The starting design is a 126-residue nanobody (VHH) modelled against a bacterial lactoylglutathione lyase, with its CDR3 lying across a patch of helices and loops. All structures and binding effects described here are model predictions, and none is an experimental finding.

Target sequence: MIKGIHHISMKCGMAEELAKVREFYIELLGLKVIREWAEGMMIDTGNGLLEIFTNGDGTHCLGAIRHMALLTDDVDEIAAKVKAAGYEVFIEPNDKVIASNPPYPIRMAFCYGPLGEQVEFFMER

Starting nanobody: QVQLVESGGGLVQAGGSLRLSCAVSGRSVSSFSMGWFRQAPGKEREFVAGIVAISGKTYVADSAKGRFTISRDNAKNSVYLQMDSLKPEDTALYYCAANVILGLTLKGFLKGMDYWGQGTQVTVSS

A model of the two together, with the target as the first chain:
Amino acid sequence: MIKGIHHISMKCGMAEELAKVREFYIELLGLKVIREWAEGMMIDTGNGLLEIFTNGDGTHCLGAIRHMALLTDDVDEIAAKVKAAGYEVFIEPNDKVIASNPPYPIRMAFCYGPLGEQVEFFMER
Amino acid sequence: QVQLVESGGGLVQAGGSLRLSCAVSGRSVSSFSMGWFRQAPGKEREFVAGIVAISGKTYVADSAKGRFTISRDNAKNSVYLQMDSLKPEDTALYYCAANVILGLTLKGFLKGMDYWGQGTQVTVSS
């Protein structure tokens, strides 16, 4: 029986990229590393892990998995924090209603993470 | 083993033009947000222009706005700074720099860069 998402994995190609991953996810977002080994680490998001390997080839492109959304209780604050640190917020905080039945009201923002990944900050209304 | 090598500097009269080149080796230029910085004698190094990797968006410092243009050529793995209407105040050592953050803001360029070239001298005579 499937029990949920255990982790999502990304790769760094350079030591400088790993430093930016630590700055973004650990220092700015306040997430915690729960596991480290010679070629990687796992960062806890509260409801699943980010796995970071250090053996990438330095190419970063979008695929069918477009973004990850991180649940937060203050989209505006976290978006401002990452922007002040030099990470581009390409969709500013705004309210939306997902046109499901029933409708699903949210607030969200998007930034580019340190590896070019699209990161959504997401709050249910 | 990422290396940045500037070229194209020299002596030019005020009002003239120069094009600086930055050859990137070790990685694709598309792996970086790229910037040009300059340092005049006795002054701190200052931002001149930047191009963001993921979007291609450019920033130009107020002192150079309308006169300098940054561009990128992925096929030649290079970044350029076209400098027009040069002034004696533009005299400086010009550095190419790279940041691994693909979606970098202006504040990000100002906070620091990960790799630096050795610089090319631009001297503008009055």
């Amino acid at each position: 029986m499937i029990k949920g998402i255990h982790h999502i994995s990304m790769k760094c190609g350079m030591a400088e990229e790993l430093a930016k991953v630590r700055e973004f996810y650990i220092e700015l977002l306040g997430l915690k590393v729960i596991r480290e080994w010679a070629e990687g680490m796992m960062i806890d998001t509260g409801n699943g892990l980010l796995e970071i390997f250090t053996n990438g080839d330095g190419t970063h492109c979008l695929g069918a998995i477009r973004h990850m959304a991180l649940l937060t209780d203050d989209v505006d604050e976290i978006a401002a924090k990452v922007k002040a640190a030099g990470y581009e917020v390409f969709i500013e905080p705004n309210d939306k209603v997902i046109a499901s039945n029933p409708p699903y009201p949210i607030r969200m923002a998007f930034c580019y993470g340190p590896l070019g990944e699209q990161v959504e900050f997401f709050m249910e209304r | 083993q990422v290396q940045l090598v500037e070229s194209g500097g020299g002596l030019v009269q005020a009002g003239g033009s120069l094009r600086l080149s930055c050859a990137v080796s070790g990685r694709s230029v598309s792996s970086f947000s790229m910037g040009w910085f300059r340092q005049a004698p006795g002054k701190e190094r200052e931002f001149v222009a930047g191009i963001v990797a993921i979007s291609g968006k450019t920033y130009v410092a107020d002192s150079a706005k309308g006169r300098f243009t940054i561009s990128r050529d992925n096929a030649k793995n290079s970044v350029y700074l076209q400098m027009d209407s040069l002034k004696p105040e533009d005299t400086a050592l010009y550095y190419c720099a790279a940041n691994v953050i693909l979606g970098l803001t202006l504040k990000g360029f100002l906070k620091g860069m990960d790799y630096w070239g050795q610089g090319t001298q631009v001297t503008v005579s009055s």

Numbering runs sequentially along each chain and follows no antibody scheme. In the binder's CDR3, V100 rests against target M14, E16, E17 and K20, and I101 lies between target K20 and Y87. Binder G103 and T105 pair their main chain with that of target E88 and G86, while binder D114 forms a salt bridge with target K20 and binder Y115 hydrogen-bonds to target E16. At the flanks, R27 and F32 of CDR1 meet target M14, and I54 of CDR2 leans on target Y112.

Each candidate is made from the best design so far, called the parent, and compared with it.

## Candidate 1: R27L and G108V

R27L in CDR1, together with G108V in CDR3, is strongly disfavored by the calculation. In the parent, R27 lies against target M14 and hydrogen-bonds to the backbone of G13 and D57, while binder G108 just grazes target G86. Leucine cannot make those bonds, and valine may strain a loop shaped around glycine. The candidate has no reliable placement, however, and either edit could be responsible.

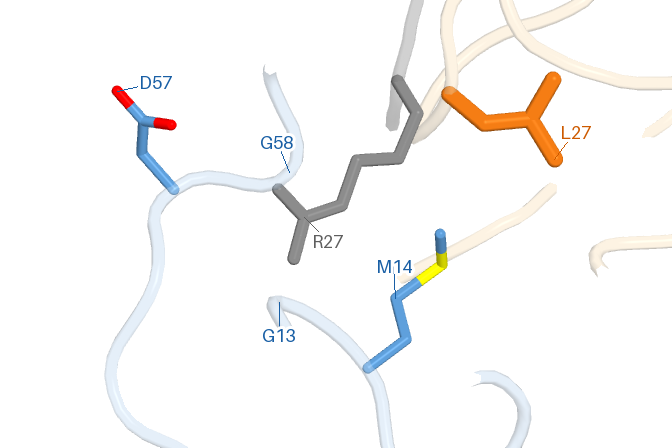
R27L laid onto the parent's pose near target G13, M14, D57 and G58, with the old side chain gray, the new one orange and target residues blue. These views use one predicted model apiece and draw its polar contacts as dashes; the text follows the consensus of the predictions, so the two can differ.

## Candidate 2: R27Y and I54Y

With R27Y in CDR1 and I54Y in CDR2, predicted binding falls sharply. Tyrosine lacks the charged, flexible tip that R27 offers the target backbone, and it is bulkier than the isoleucine resting on target Y112. No dependable pose emerges to show which matters more.

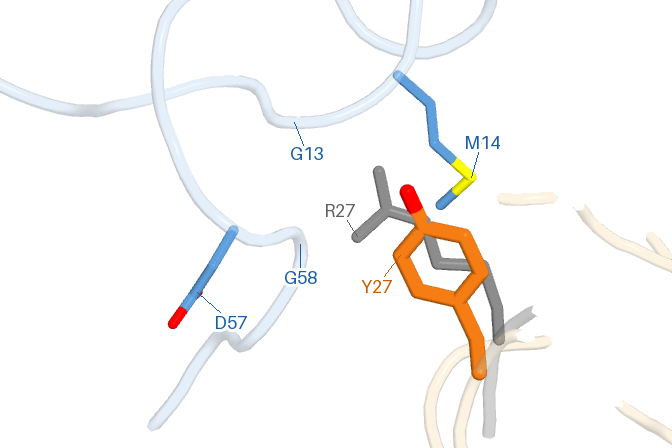
R27Y beside target G13, M14, D57 and G58.

## Candidate 3: S55K

S55K in CDR2 leaves the modelled interface about as good as before and is not kept. The serine only brushes target E88, and the lysine only brushes target Y112. One might expect a salt bridge to E88, but none appears, so the added charge seems to go unused.

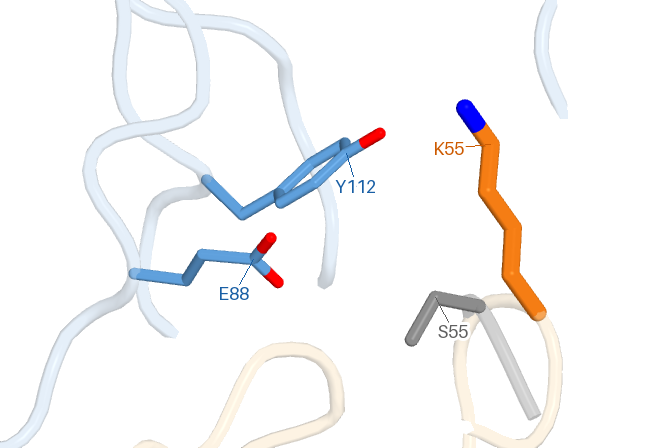
S55K with target E88 and Y112.

## Candidate 4: G103A and L104A

When CDR3 takes G103A and L104A, the modelled interface deteriorates severely. The parent's G103 bonds backbone to backbone with target E88, and L104 makes only glancing contact with target G86. The candidate finds no convincing position. Perhaps even a methyl group at 103 disturbs the pairing, or perhaps L104 supports the loop's own shape.

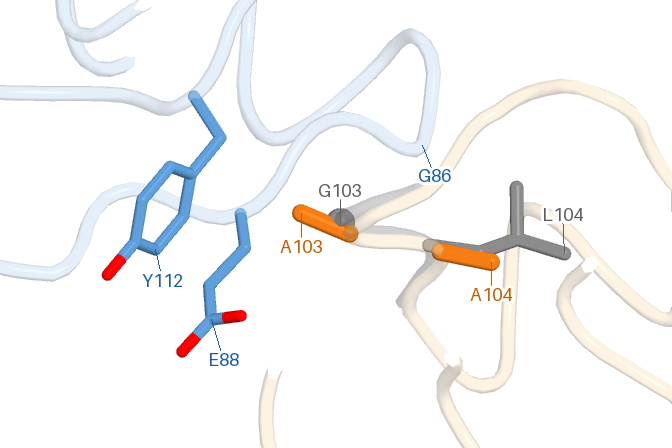
G103A and L104A near target G86, E88 and Y112.

## Candidate 5: I101L and K107V

The CDR3 edits I101L and K107V are predicted to boost binding, and this candidate becomes the parent. Leucine keeps the isoleucine's contacts with target K20 and Y87 and also reaches P114. At 107, a lysine lying against target A84 gives way to a valine that skims A84 and G86. The gain could come from extra nonpolar contact at 101 or from shedding a long, charged side chain that has no salt bridge to the target.

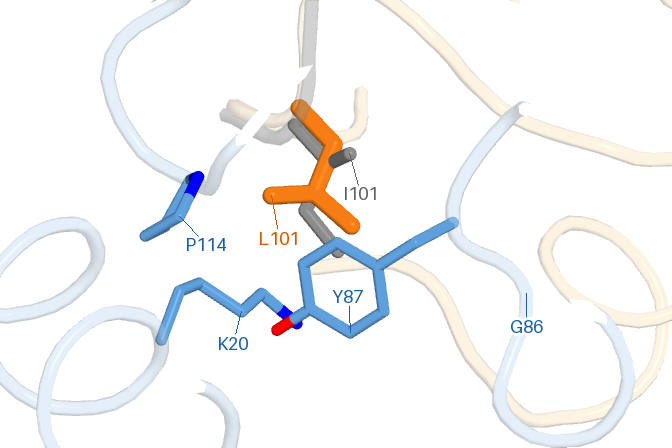
I101L among target K20, G86, Y87 and P114.

## Candidate 6: L102R

The calculation favors L102R in CDR3, and the edit is carried forward. The parent's leucine simply rests on target G116. Arginine forms a salt bridge with target E17, hydrogen-bonds to the backbone of G58 and lies against H60. Its length and charge appear to exploit a polar patch that leucine cannot use.

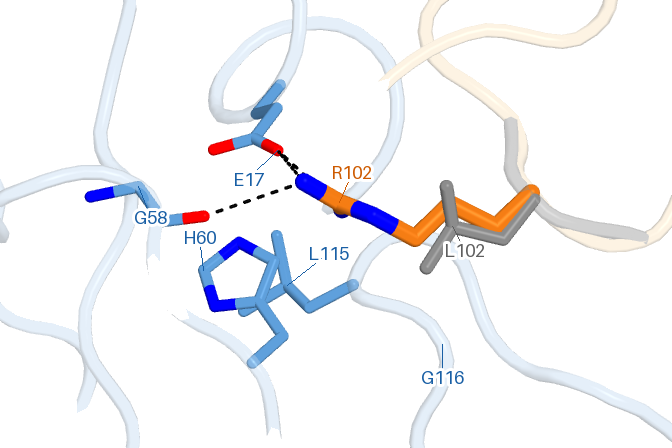
L102R with target E17, G58, H60, L115 and G116.

## Candidate 7: L101I

Restoring isoleucine with L101I makes no appreciable difference to predicted binding, so the parent keeps leucine. Contact with target P114 goes, K20 and Y87 remain, and binder I54 picks up target G116. The isomers look interchangeable here, which suggests that K107V supplies the gain in candidate 5.

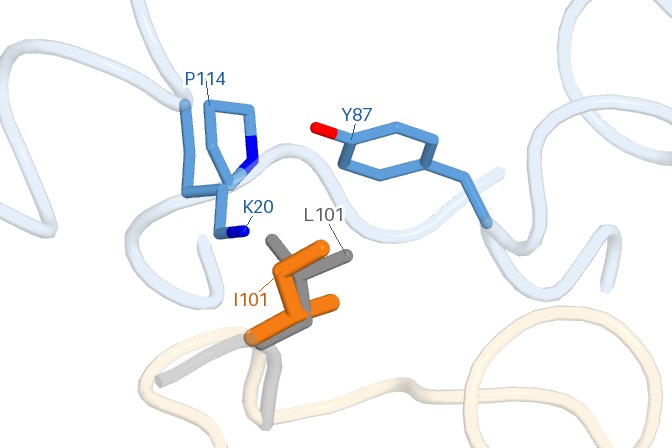
L101I against target K20, Y87 and P114.

## Candidate 8: L101Y and V107Q

L101Y and V107Q, both in CDR3, are predicted to diminish binding greatly. Locally the tyrosine looks attractive: it retains target K20, Y87 and P114, adds Y112 and G113, and hydrogen-bonds to the backbone of E88 and Y112. But binder G103 and T105 lose their hydrogen bonds to target E88 and G86, and Q107 finds no lasting partner. The tyrosine may win its contacts by displacing the main-chain pairing, although the glutamine could share the blame.

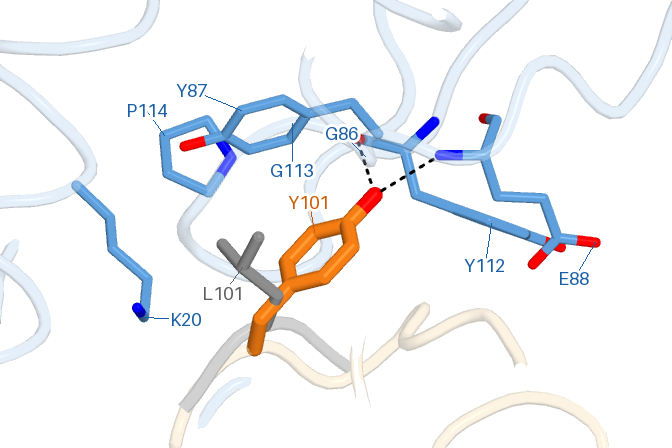
L101Y surrounded by target K20, G86, Y87, E88, Y112, G113 and P114.

## Candidate 9: F32L and R102K

The modelled interface deteriorates with F32L in CDR1 and R102K in CDR3. The smaller leucine loses the phenylalanine's contact with target M14. Lysine preserves the salt bridge to target E17 and touches H60 and G116, but drops the hydrogen bond to the G58 backbone. Either loss is a plausible cause, so positive charge may be only part of what arginine offers.

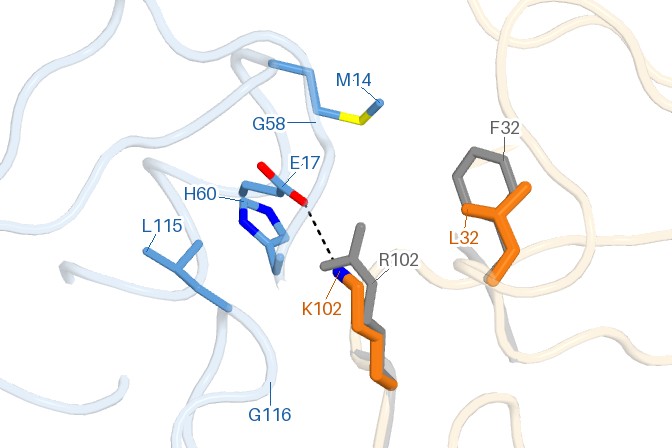
R102K and F32L with target M14, E17, G58, H60, L115 and G116.

## Candidate 10: S31Y and T105Q

Pairing S31Y in CDR1 with T105Q in CDR3 is disfavored by the calculation. Where serine hardly reaches target G58, tyrosine contacts M14, G58 and H60 and hydrogen-bonds to E17. Glutamine keeps the main-chain bond to target G86 and reaches K83, but loses the threonine side chain's bond to the G86 backbone. Meanwhile binder R102 trades its bond to target G58 for one to L115, and binder V107 settles on target A84. The lost bonds may be worth more than the added contacts.

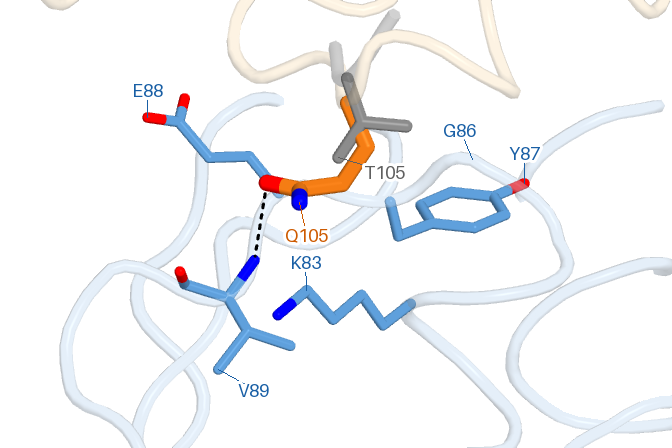
T105Q alongside target K83, G86, Y87, E88 and V89.

## Candidate 11: V100A

V100A, alone in CDR3, is predicted to diminish binding. Valine fits against target M14 and the helical residues E16, E17 and K20, whereas alanine only grazes M14, E17 and P114. Charged side chains have nonpolar stems, and valine probably fills a space among them that alanine leaves open.

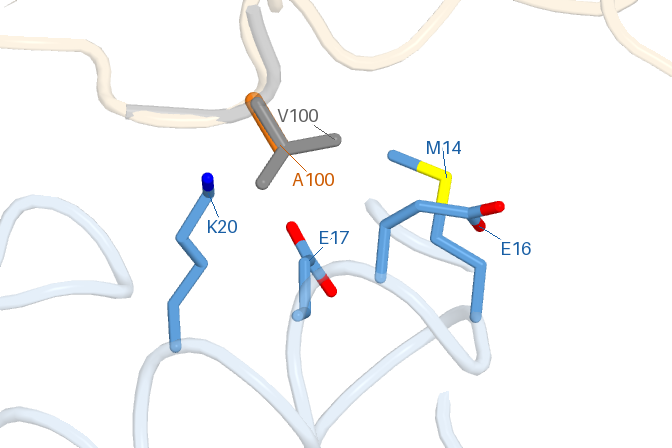
V100A facing target M14, E16, E17 and K20.

## Candidate 12: F32Y and I54L

Given F32Y in CDR1 and I54L in CDR2, the calculation disfavors the candidate. Residue 32 still meets target M14, and residue 54 still meets target Y112. The contacts do not explain why an added hydroxyl or a shifted branch point should carry a cost.

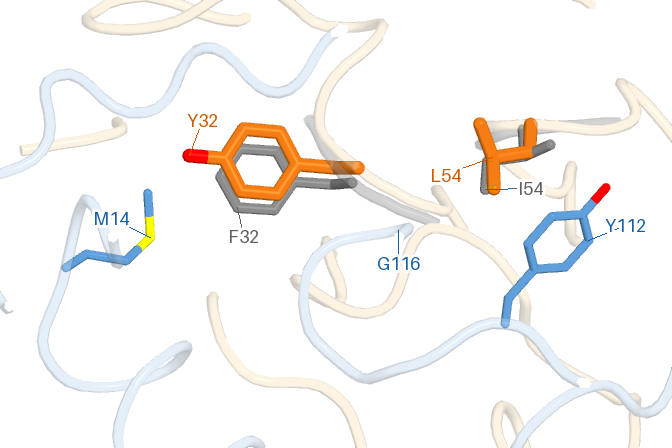
I54L and F32Y with target M14, Y112 and G116.

## Candidate 13: L101R and G108N

Introducing L101R and G108N into CDR3 brings a large drop in predicted binding. The parent's leucine sits among target K20, Y87 and P114, where arginine would put one positive charge beside another. Asparagine replaces the glycine at the edge of target G86 and may crowd the loop. Both explanations are conjecture, since the model cannot place this candidate with confidence.

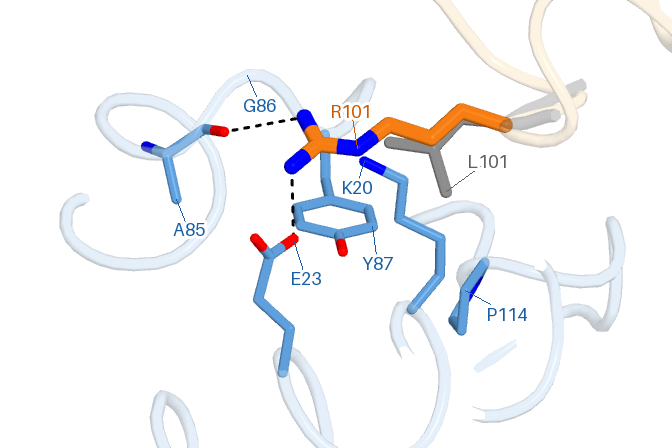
L101R near target K20, E23, A85, G86, Y87 and P114.

## Candidate 14: R27L and T105P

R27L in CDR1 plus T105P in CDR3 is heavily disfavored by the calculation. In this parent, R27 forms a salt bridge with target E17, bonds to the G58 backbone and touches M14; leucine could supply only nonpolar contact. Proline has neither the amide hydrogen nor the hydroxyl of T105, so it would probably disrupt the bonding to target G86. There is no trustworthy pose in which to check this.

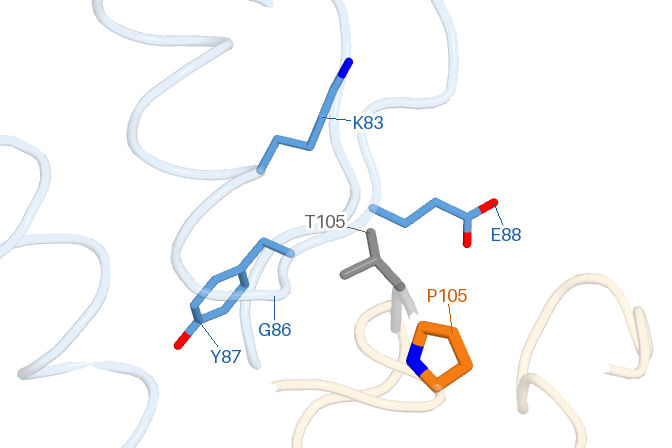
T105P laid onto the parent's pose beside target K83, G86, Y87 and E88.

## Candidate 15: V52N and L101I

With V52N in CDR2 and L101I in CDR3, the modelled interface improves, giving a new parent. Valine scarcely meets target E88, but asparagine hydrogen-bonds to it. Isoleucine again holds target K20 and Y87 while giving up P114, and binder V107 closes onto target G86. Because L101I alone is neutral in the same parent, the gain most likely comes from placing a hydrogen-bond donor beside the glutamate.

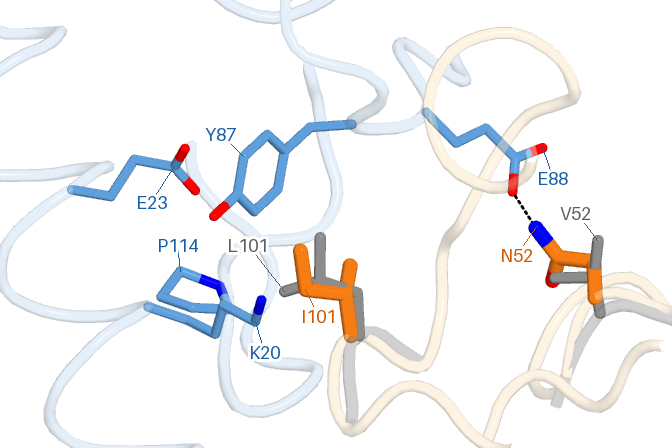
L101I and V52N with target K20, E23, Y87, E88 and P114.

## Candidate 16: N99V and G108I

N99V and G108I in CDR3 are predicted to diminish binding drastically. In the parent, N99 only skims target K20 and G108 only skims target G86, yet the candidate has no well-defined pose. One or both may serve mainly to shape CDR3, a role for which a beta-branched residue could be too restrictive.

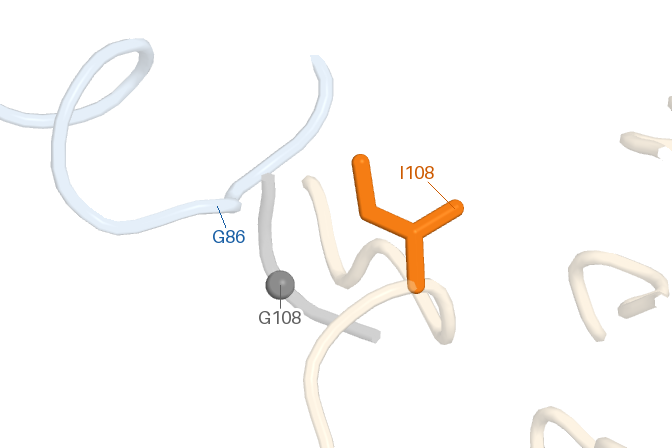
G108I laid onto the parent's pose next to target G86.

## Candidate 17: G103L and L104G

Swapping neighbours in CDR3 through G103L and L104G makes the modelled interface deteriorate badly. The parent pairs G103 with the backbone of target E88 and holds L104 lightly against target G86, while the candidate cannot be docked reliably. As the loop's composition is unchanged, the exact position of the glycine, the leucine or both seems to matter.

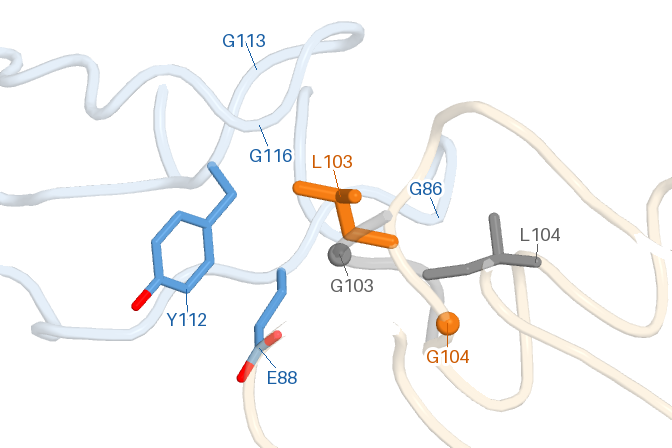
G103L and L104G near target G86, E88, Y112, G113 and G116.

## Candidate 18: I101F

I101F in CDR3 comes out roughly level with the parent in the calculation and is not adopted. The ring keeps target K20 and Y87 and extends to F24, G113 and P114. Binder S55 gains a hydrogen bond to target E88, binder L104 meets target Y87, and binder K111 exchanges its packing against target A85 for a bond to that residue's backbone. These additions bring no net predicted benefit. Still, a ring fits with the main-chain pairing intact, which points to the tyrosine hydroxyl or V107Q as the difficulty in candidate 8.

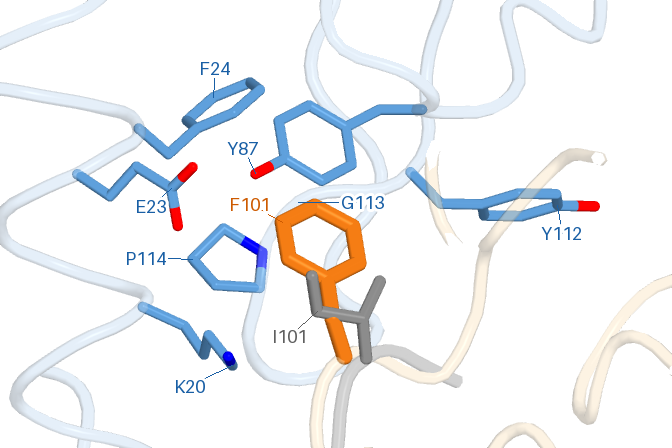
I101F among target K20, E23, F24, Y87, Y112, G113 and P114.

## The final design

Candidate 15 is the best design overall, with a confidently modelled interface and far better predicted binding than the start. It carries V52N, L102R and K107V, and position 101 is back to isoleucine.

Final nanobody: QVQLVESGGGLVQAGGSLRLSCAVSGRSVSSFSMGWFRQAPGKEREFVAGINAISGKTYVADSAKGRFTISRDNAKNSVYLQMDSLKPEDTALYYCAANVIRGLTLVGFLKGMDYWGQGTQVTVSS

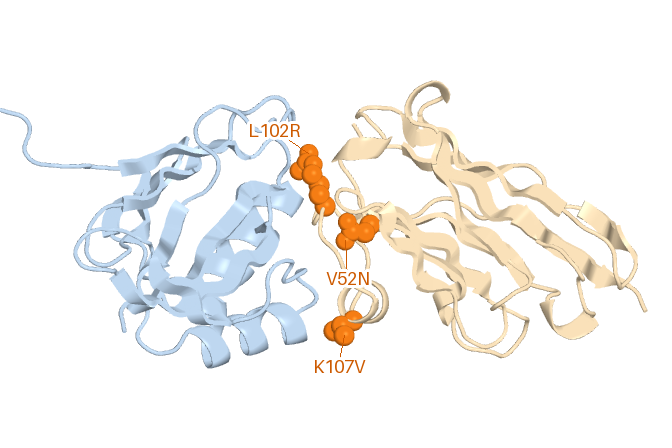
The whole final complex, with the target pale blue, the binder pale orange and the side chains that differ from the start as orange spheres.

## What this target wants

The predictions favor a CDR3 that pairs its backbone with target G86 and E88, using glycine at binder position 103 and threonine at 105, whose hydroxyl also bonds to G86. Beside that pairing they favor nonpolar side chains: valine over alanine at 100, and isoleucine, leucine or phenylalanine at 101, against target K20 and Y87. Valine appears preferable to lysine at 107.

The favored polar residues each have a definite partner. Binder R102 reaches target E17 and the loop around G58 and H60, and binder N52 bonds to target E88. At the flanks, the calculation supports keeping R27 and F32 on target M14 and I54 on target Y112, though these are only ever edited in combination. Binder D114 and Y115 engage target K20 and E16 but remain untested.

The largest predicted losses come from paired edits that remove R27, replace G103 and L104, add a side chain at 108, or put tyrosine or arginine at 101 or proline at 105. Individual blame is uncertain, but these are the edits to avoid. In these models, extra contacts do not compensate when the hydrogen bonds to the target's G86 to E88 loop are lost.